The target is a bacterial secondary thiamine-phosphate synthase enzyme, with the sequence: MRLIRAELELHTHEAFEVQDVTAAVLRQVERAGLRDGLVHIASRHTTAAVVINEYEPNLLEDLGRWLRDIVPAGGWKHDALARSLPGEPENTRAHLAAMLLGPSQTVAVSGGALALGTWQRLLFVELDGPRRRSLALTLWGEFARGAEKEG

The starting binder is a nanobody, numbered sequentially along its chain: QVQLVESGGGLVQAGGSLRLSCAASGSIARILEMGWYRQAPGKQRELVAVIYSSGSTNYADSVEGRSTISSDNAKNTVYLQLSSLKPEDTAVYYCNAAANVRGGEVLLRLYWGQGTQVTVSS

Modelled complex:
């Protein structure tokens, strides 16, 4: 059993945005040679999330609307910090939405493949963009002997 | 159970053009993306271009402005048009796809073609 860490860099362009990171994660699994084990995918940001669901434009629009409905604008005590400090954003909604969605996912790896169904995608959810973001990947398990190193 | 078959490689003079194609076949449930990588002798495999199921594309800096990736989703086929070819473009070009297979497996896997040689003479 070995443990390998990797990182994905992302750039977001909208206040609310969903990016499909599934193939990028799978490429990291292949690059590292992880054959059987787990990959953990974590945002280290308080205003972004990692979920697994369908990557379908209407569903993603519904997600944005649903989050706005359940985390209303205004009246949040955390926003008082922004009013008292120049340049601090009023983004309590993004923090709360991130708490609801969650910061990380774990996916099994079998024979070098991700154990995801046909419609399941690993989704990075930007809640306070545009921003430069990163995902921390932890790969753990049985690795192939290093025939496919990246240099 | 996905097979990728490349075609269109060969010998070409510097400044010339080639069109590579890659057809995916087999028990395909869904393709997330397809793309092209290349490997020159003594070098590591590098991205050339990728097209996502959304239609979005990404190109390596070394080929940006002189390459075009496109797809025919009805045929599960992608094309790479290379132009203004240079000797440093000489490499084996590999097709790649991220896909789920049909028939009860809950696995997303990368598939690779056998590669097609592109040789650019000076």
């Amino acid at each position: 059993m070995r443990l390998i860490r990797a990182e994905l860099e992302l750039h977001t362009h909208e206040a609310f945005e969903v990016q499909d990171v599934t193939a990028a994660v799978l490429r990291q699994v292949e690059r590292a040679g992880l054959r059987d084990g787990l990959v953990h995918i974590a945002s280290r940001h308080t205003t972004a999330a990692v979920v697994i669901n369908e990557y379908e434009p209407n569903l993603l629009e519904d997600l944005g609307r649903w989050l706005r409905d359940i985390v209303p604008a205004g009246g949040w005590k955390h926003d008082a910090l922004a009013r008292s400090l120049p340049g601090e954003p009023e983004n309590t909604r993004a923090h709360l939405a991130a708490m609801l969605l969650g910061p990380s996912q774990t996916v099994a790896v079998s024979g070098g493949a991700l154990a995801l169904g046909t419609w399941q995608r690993l989704l990075f959810v930007e809640l306070d963009g545009p921003r430069r973001r990163s995902l921390a990947l932890t790969l753990w398990g049985e690795f192939a002997r290093g025939a496919e190193k990246e240099g | 159970q996905v097979q990728l078959v490349e075609s269109g490689g060969g010998l070409v003079q510097a400044g010339g053009s080639l069109r590579l194609s890659c057809a995916a076949s087999g028990s395909i449930a869904r393709i997330l993306e397809m793309g092209w990588y290349r490997q020159a002798p003594g070098k590591q495999r590098e991205l050339v271009a990728v097209i996502y199921s959304s239609g979005s594309t990404n190109y390596a800096d070394s080929v940006e402005g002189r390459s075009t990736i496109s797809s025919d989703n009805a045929k599960n086929t992608v094309y790479l048009q290379l132009s203004s070819l240079k000797p440093e473009d000489t490499a084996v070009y590999y097709c790649n796809a991220a896909a789920n297979v049909r028939g009860g497996e809950v696995l997303l896997r990368l598939y690779w073609g056998q590669g097609t040689q592109v040789t650019v003479s000076s």

All structures and changes in binding described here come from computation, not from measurement.

The first candidate carries L110I, at a CDR3 leucine that rests against L26, R27 and E30 on a target helix. The predicted effect on binding is negative, and the starting design remains the incumbent. The variant cannot be placed on the target with confidence, so its contacts are unknown. Isoleucine branches closer to the backbone than leucine and may fit less easily against the helix.

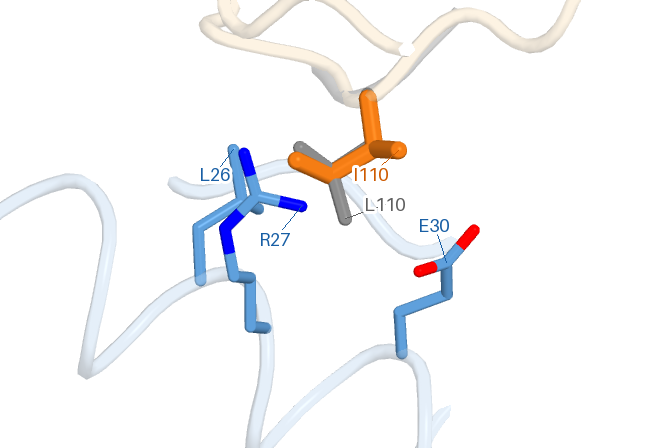
L110I beside target residues L26, R27 and E30, with the old side chain in gray, the new one in orange and the target's residues in blue. These views use one predicted model apiece and draw its polar contacts as dashes; the text counts only contacts that most of the models share.

The next candidate combines N100T and L107F in CDR3. The asparagine only grazes target L116, G117 and T118, while the leucine lies against target S110, A113 and A115. In this variant, recognition of the target is predicted to be poorer than in the incumbent. No reliable complex emerges. A phenyl ring may be too bulky for this stretch of target loop, but either mutation could be responsible.

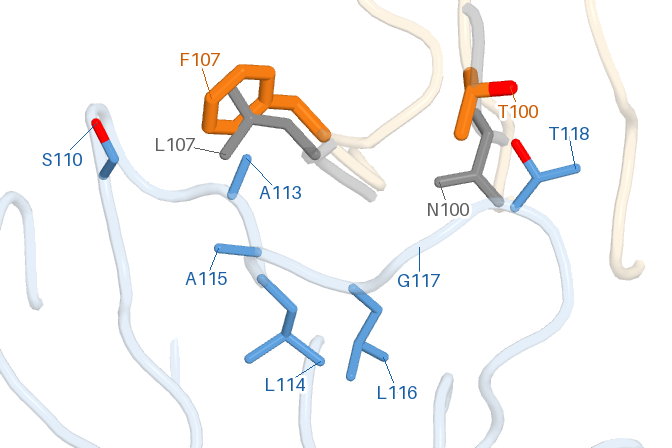
N100T and L107F with target S110 and the loop from A113 to T118.

L108V and R109F alter two neighbouring CDR3 residues. L108 contacts target T22, L26 and L114 and forms a backbone-to-backbone hydrogen bond with L114; R109 touches target A113 and hydrogen-bonds to the backbone of target G111. If both mutations are engineered into this binder, the target is expected to find it a looser partner. The binding geometry is uncertain. Valine has less reach than leucine, and a phenylalanine side chain lacks arginine's hydrogen-bond donors, though the two effects cannot be separated.

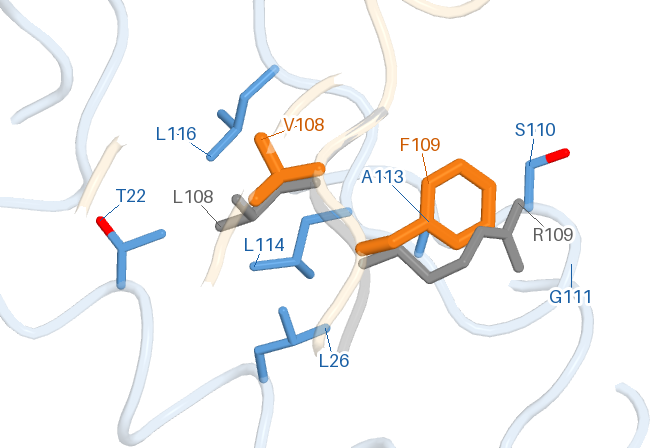
L108V and R109F among target residues including T22, L26, G111, A113 and L114.

L110S puts a small polar residue in place of the leucine that meets target L26, R27 and E30. Its computed effect on binding is positive, and this candidate becomes the incumbent. The serine still touches L26 and E30 and adds a hydrogen bond to E30. Elsewhere, binder L32 gains contact with target A23, while binder L108 loses contact with target T22. A compact hydroxyl group probably suits this partly charged helix face better than a hydrocarbon does.

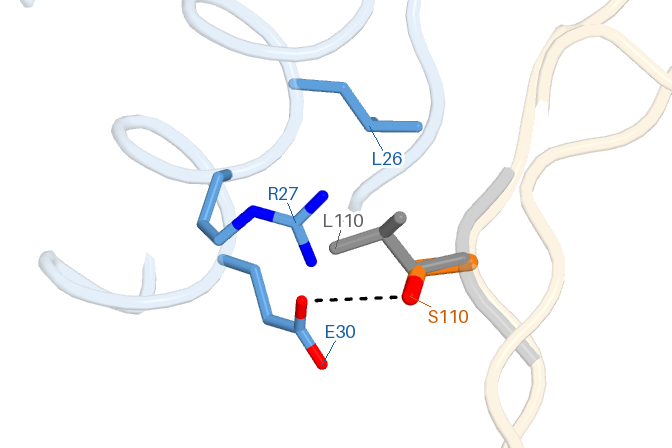
L110S with target L26, R27 and E30.

S110Y then exchanges that serine, with its contact to target L26 and hydrogen bond to target E30, for tyrosine. Modelled recognition of the target is far poorer than in the incumbent. The tyrosine lies across L26, R27 and E30 and hydrogen-bonds to the backbone of target A23, but the bond to E30 is gone. Touching more of the helix apparently does not make up for that loss or for the difficulty of accommodating a large ring.

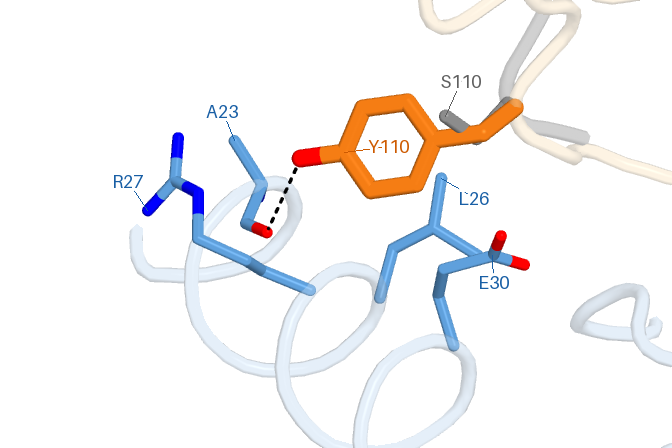
S110Y with target A23, L26, R27 and E30.

Another candidate pairs L107I with R109Y. In the incumbent, L107 sits against target A113 and A115, and R109 touches A113 and bonds to the backbone of target G111. With these mutations, the binder is predicted to be a much looser partner. There is no dependable model of the complex. Branching near the backbone at 107 or an aromatic ring at 109 might disturb how CDR3 lies along the target, but neither is tested alone.

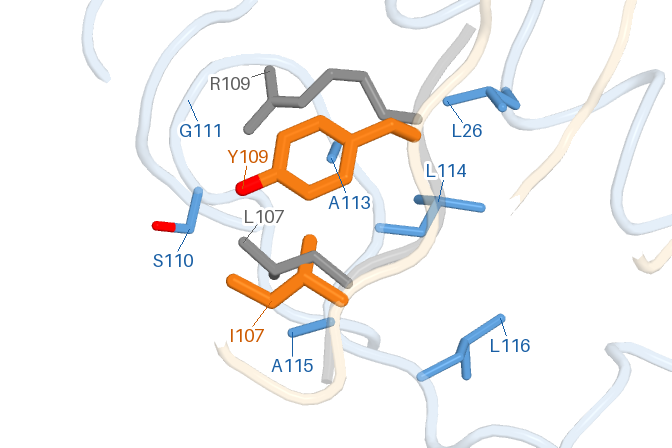
L107I and R109Y near target residues including L26, G111, A113 and A115.

L32D introduces a negative charge in CDR1, where leucine contacts target T22, A23 and R121. The predicted effect on binding is strongly negative. Although aspartate could in principle pair with R121, no trustworthy bound arrangement is found. The likely costs are the loss of nonpolar contact and the partial burial of a carboxylate near target D20.

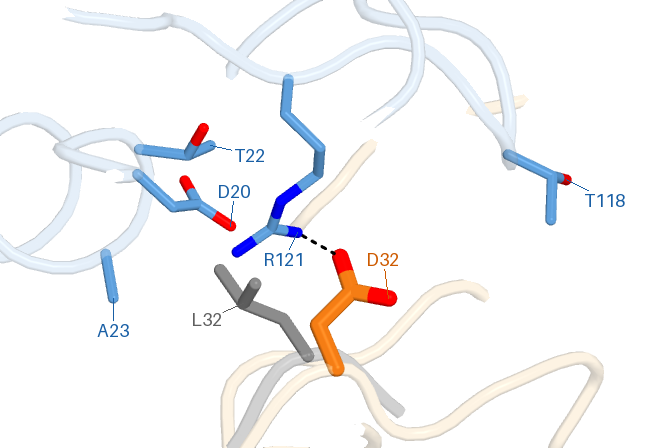
L32D with target D20, T22, A23, T118 and R121.

S110E places glutamate where the binder's serine touches target L26 and hydrogen-bonds to target E30. In this variant, recognition is computed to be far poorer than in the incumbent. Its contacts cannot be assigned with confidence. Repulsion from E30 is a plausible cause, since a hydrogen-bond donor gives way to a longer side chain bearing the same charge as its former partner.

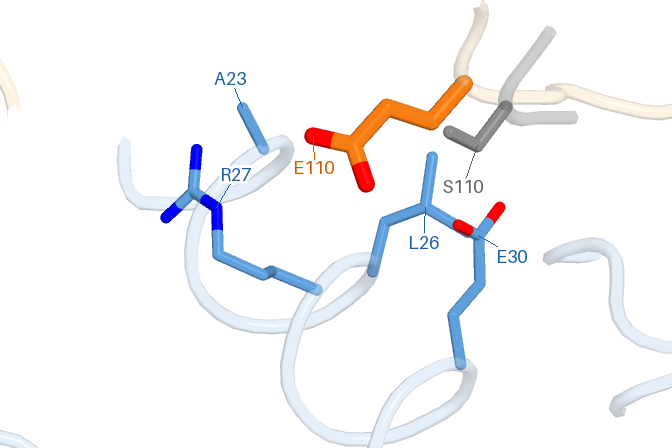
S110E with target A23, L26, R27 and E30.

S53T adds a methyl group to a CDR2 serine that just brushes target R121. If it is engineered into the binder, the target is expected to find an essentially unchanged partner, and the incumbent stands. The threonine makes no persistent target contact, which may be why it matters little. A backbone hydrogen bond appears between binder V106 and target L116, without evident benefit.

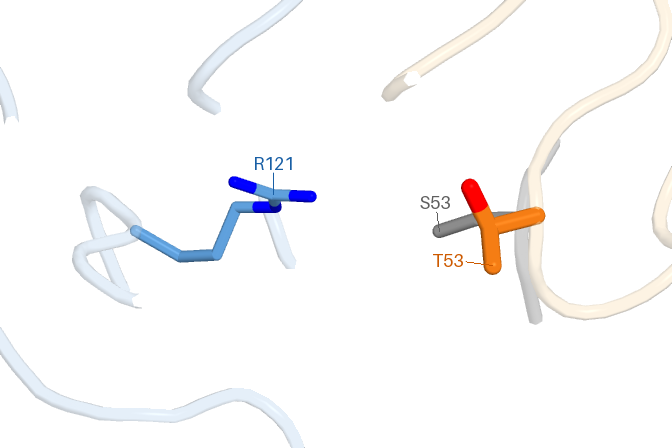
S53T with target R121.

L108F enlarges the CDR3 leucine that lies against target L26 and L114 and pairs its backbone with that of L114. The modelled effect on binding is strongly negative. The prediction does not settle on a convincing complex. A rigid ring may fit poorly between the two target leucines, where the smaller aliphatic side chain is accommodated.

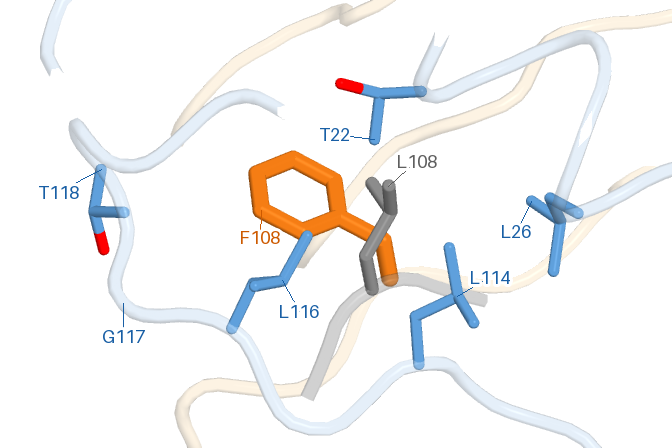
L108F among target residues including T22, L26, L114 and L116.

S53D gives an acidic side chain to the CDR2 serine at the fringe of target R121. Predicted recognition of the target is improved over the incumbent, and the mutation is carried forward with L110S. The aspartate forms a salt bridge with R121. Because threonine makes no appreciable difference here, the gain most likely comes from the charge, which turns a marginal contact into an ion pair.

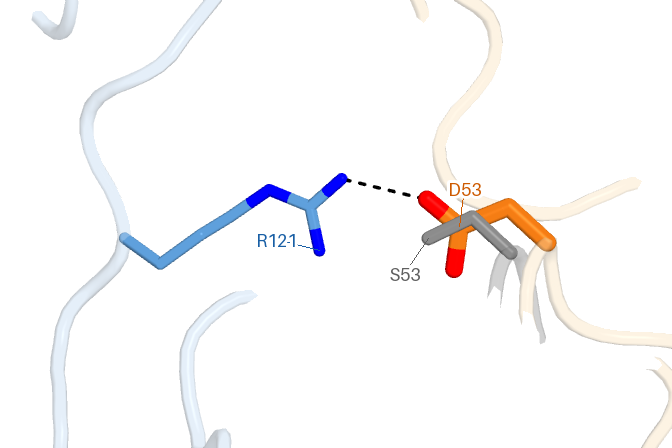
S53D with target R121.

V106E and R109G are introduced together in CDR3. V106 only skims the target loop from L114 to G117, while R109 contacts target A113 and bonds to the backbone of target G111. With both mutations, the target is expected to find the binder a tighter partner, and both join the incumbent. E106 rests on G117 and hydrogen-bonds to the backbone of target T118. G109 gives up the bond to G111 and has only faint contact with target L26 and A113. The glutamate may anchor CDR3 and the glycine may relax its backbone, but the gain belongs to the pair.

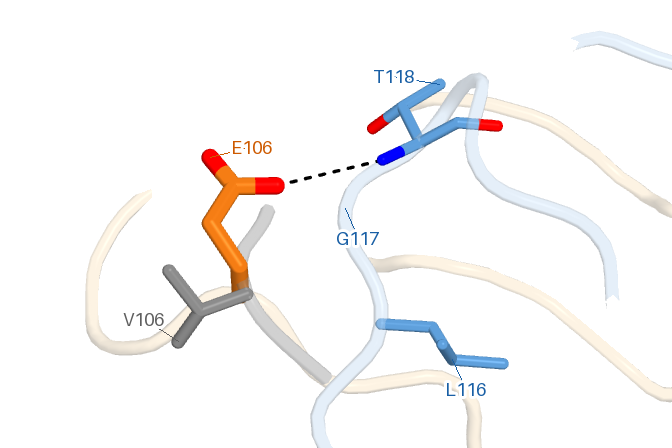
V106E with target L116, G117 and T118.

S54G removes the side chain of a CDR2 serine that has no lasting contact with the target. The predicted effect on binding is about neutral, and the mutation is not retained. Glycine makes no lasting contact either, as expected of a position outside the interface.

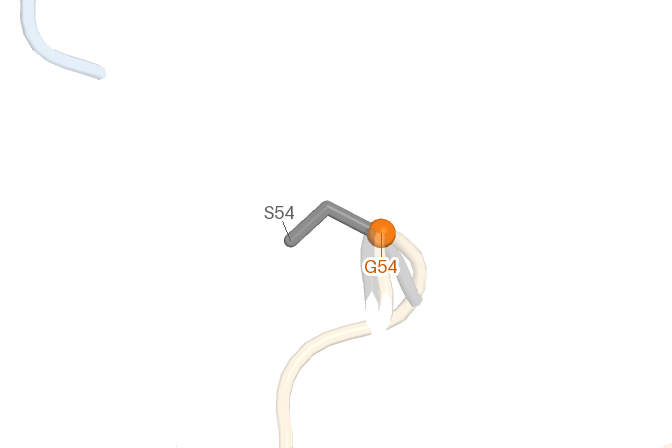
S54G, with no target residue near enough to be drawn.

S110G strips the side chain from binder S110, which in the current incumbent touches target L26 and hydrogen-bonds to both R27 and E30. Computed recognition of the target is far poorer than in the incumbent. Glycine offers only a hydrogen bond from its backbone to E30. Binder W112 also stops resting against E30, and binder E106 loses its bond to target T118. Serine therefore seems to be favored for its hydroxyl as well as its small size, although glycine's flexibility may add to the cost.

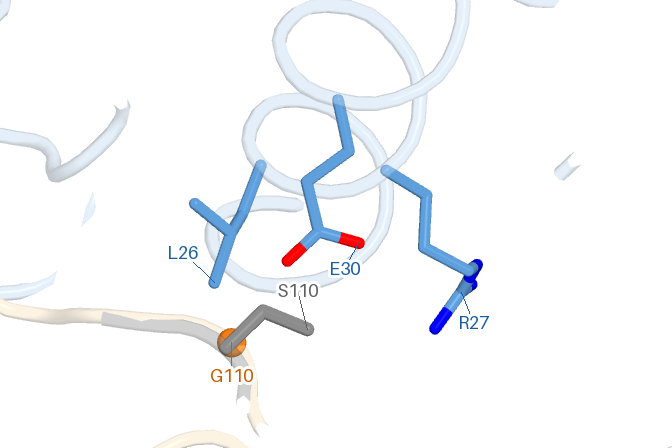
S110G with target L26, R27 and E30.

A29L lengthens a CDR1 alanine that makes glancing contact with target T118. The resulting binder is predicted to be much the same partner as before, so the incumbent is kept. Leucine engages T118 no more closely than alanine does, suggesting that its extra surface goes unused. The hydrogen bond between binder Y37 and target R27 disappears without a clear penalty.

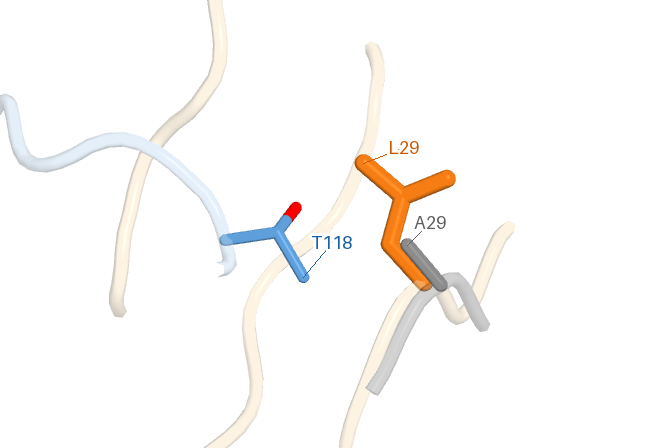
A29L with target T118.

L108Y substitutes tyrosine for the leucine that contacts target L26 and L114 and shares a backbone hydrogen bond with the latter. The computed effect on binding is negative. Tyrosine preserves these interactions and reaches target T22, and new hydrogen bonds join binder N100 to the backbone of target G117 and binder E105 to target S110. Binder R30 also ceases to lie near the like charge of target R121. Against this, binder L32 loses T22 and binder Y37 loses its bond to target R27. These mixed changes do not readily explain the result, though the ring may shift the binder's seating.

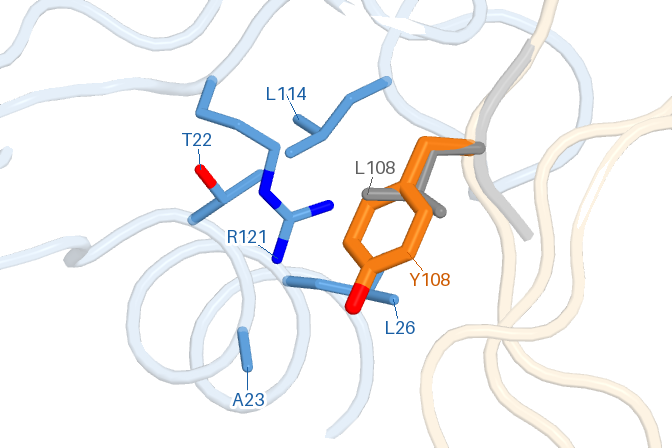
L108Y with target T22, A23, L26, L114 and R121.

L32F places an aromatic ring where the CDR1 leucine meets target T22, A23 and R121. In this variant, recognition is predicted to be poorer than in the incumbent. Phenylalanine keeps those contacts and adds target D20. However, binder E106 loses its hold on target G117 and T118, and binder S110 loses its hydrogen bond to target R27. The added bulk appears to gain local contact at the expense of CDR3.

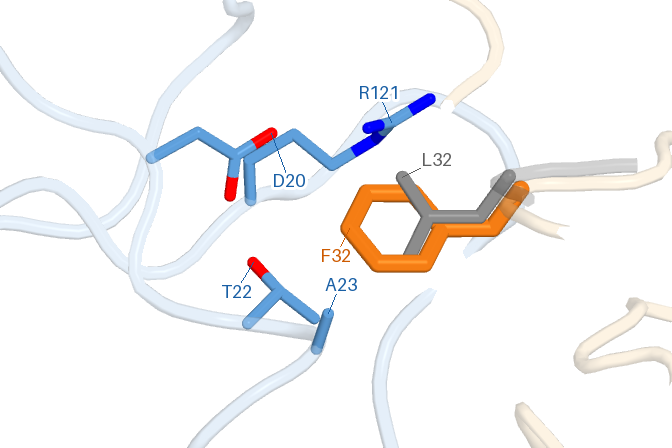
L32F with target D20, T22, A23 and R121.

The best design overall carries S53D, V106E, R109G and L110S. It is predicted to bind far better than the starting nanobody, and its interface is modelled with confidence.

Its sequence is: QVQLVESGGGLVQAGGSLRLSCAASGSIARILEMGWYRQAPGKQRELVAVIYDSGSTNYADSVEGRSTISSDNAKNTVYLQLSSLKPEDTAVYYCNAAANVRGGEELLGSYWGQGTQVTVSS

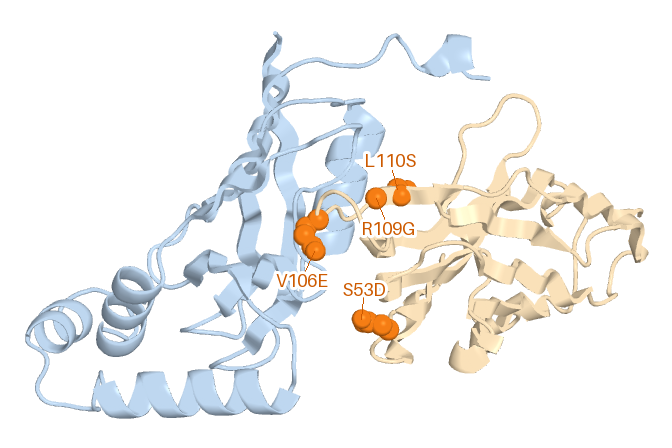
The whole final complex, with the target in pale blue, the binder in pale orange and the side chains that differ from the start as orange spheres.

The predictions favor a binder that meets the charged residues of the target helix with polar groups. Target R27 forms a salt bridge with binder E33 and hydrogen bonds with binder Y37, N96 and S110, while target E30 bonds to binder S110 and W112. Of these binder positions only 110 is varied, and there a small hydroxyl-bearing side chain does best; leucine, isoleucine, tyrosine, glutamate and glycine all fare worse.

At the nonpolar contacts, the predictions favor leucine. Binder L32 covers target T22, A23 and R121, and binder L108 lies against target L26 and L114 while pairing with the L114 backbone. Aromatic rings at either position, and aspartate at 32, are best avoided. Binder L107, against target A113 and A115, also seems worth keeping, although its replacements occur only alongside other mutations.

Around these contacts, acidic side chains are favored where they find a partner: binder D53 with target R121 and, in combination with G109, binder E106 with the backbone of target T118. Binder R30 and N100 also lie against T118, whereas the mutations tried at binder positions 29 and 54 make little difference. Overall, predicted binding to this target benefits more from well-placed hydrogen bonds and complementary charge than from added bulk.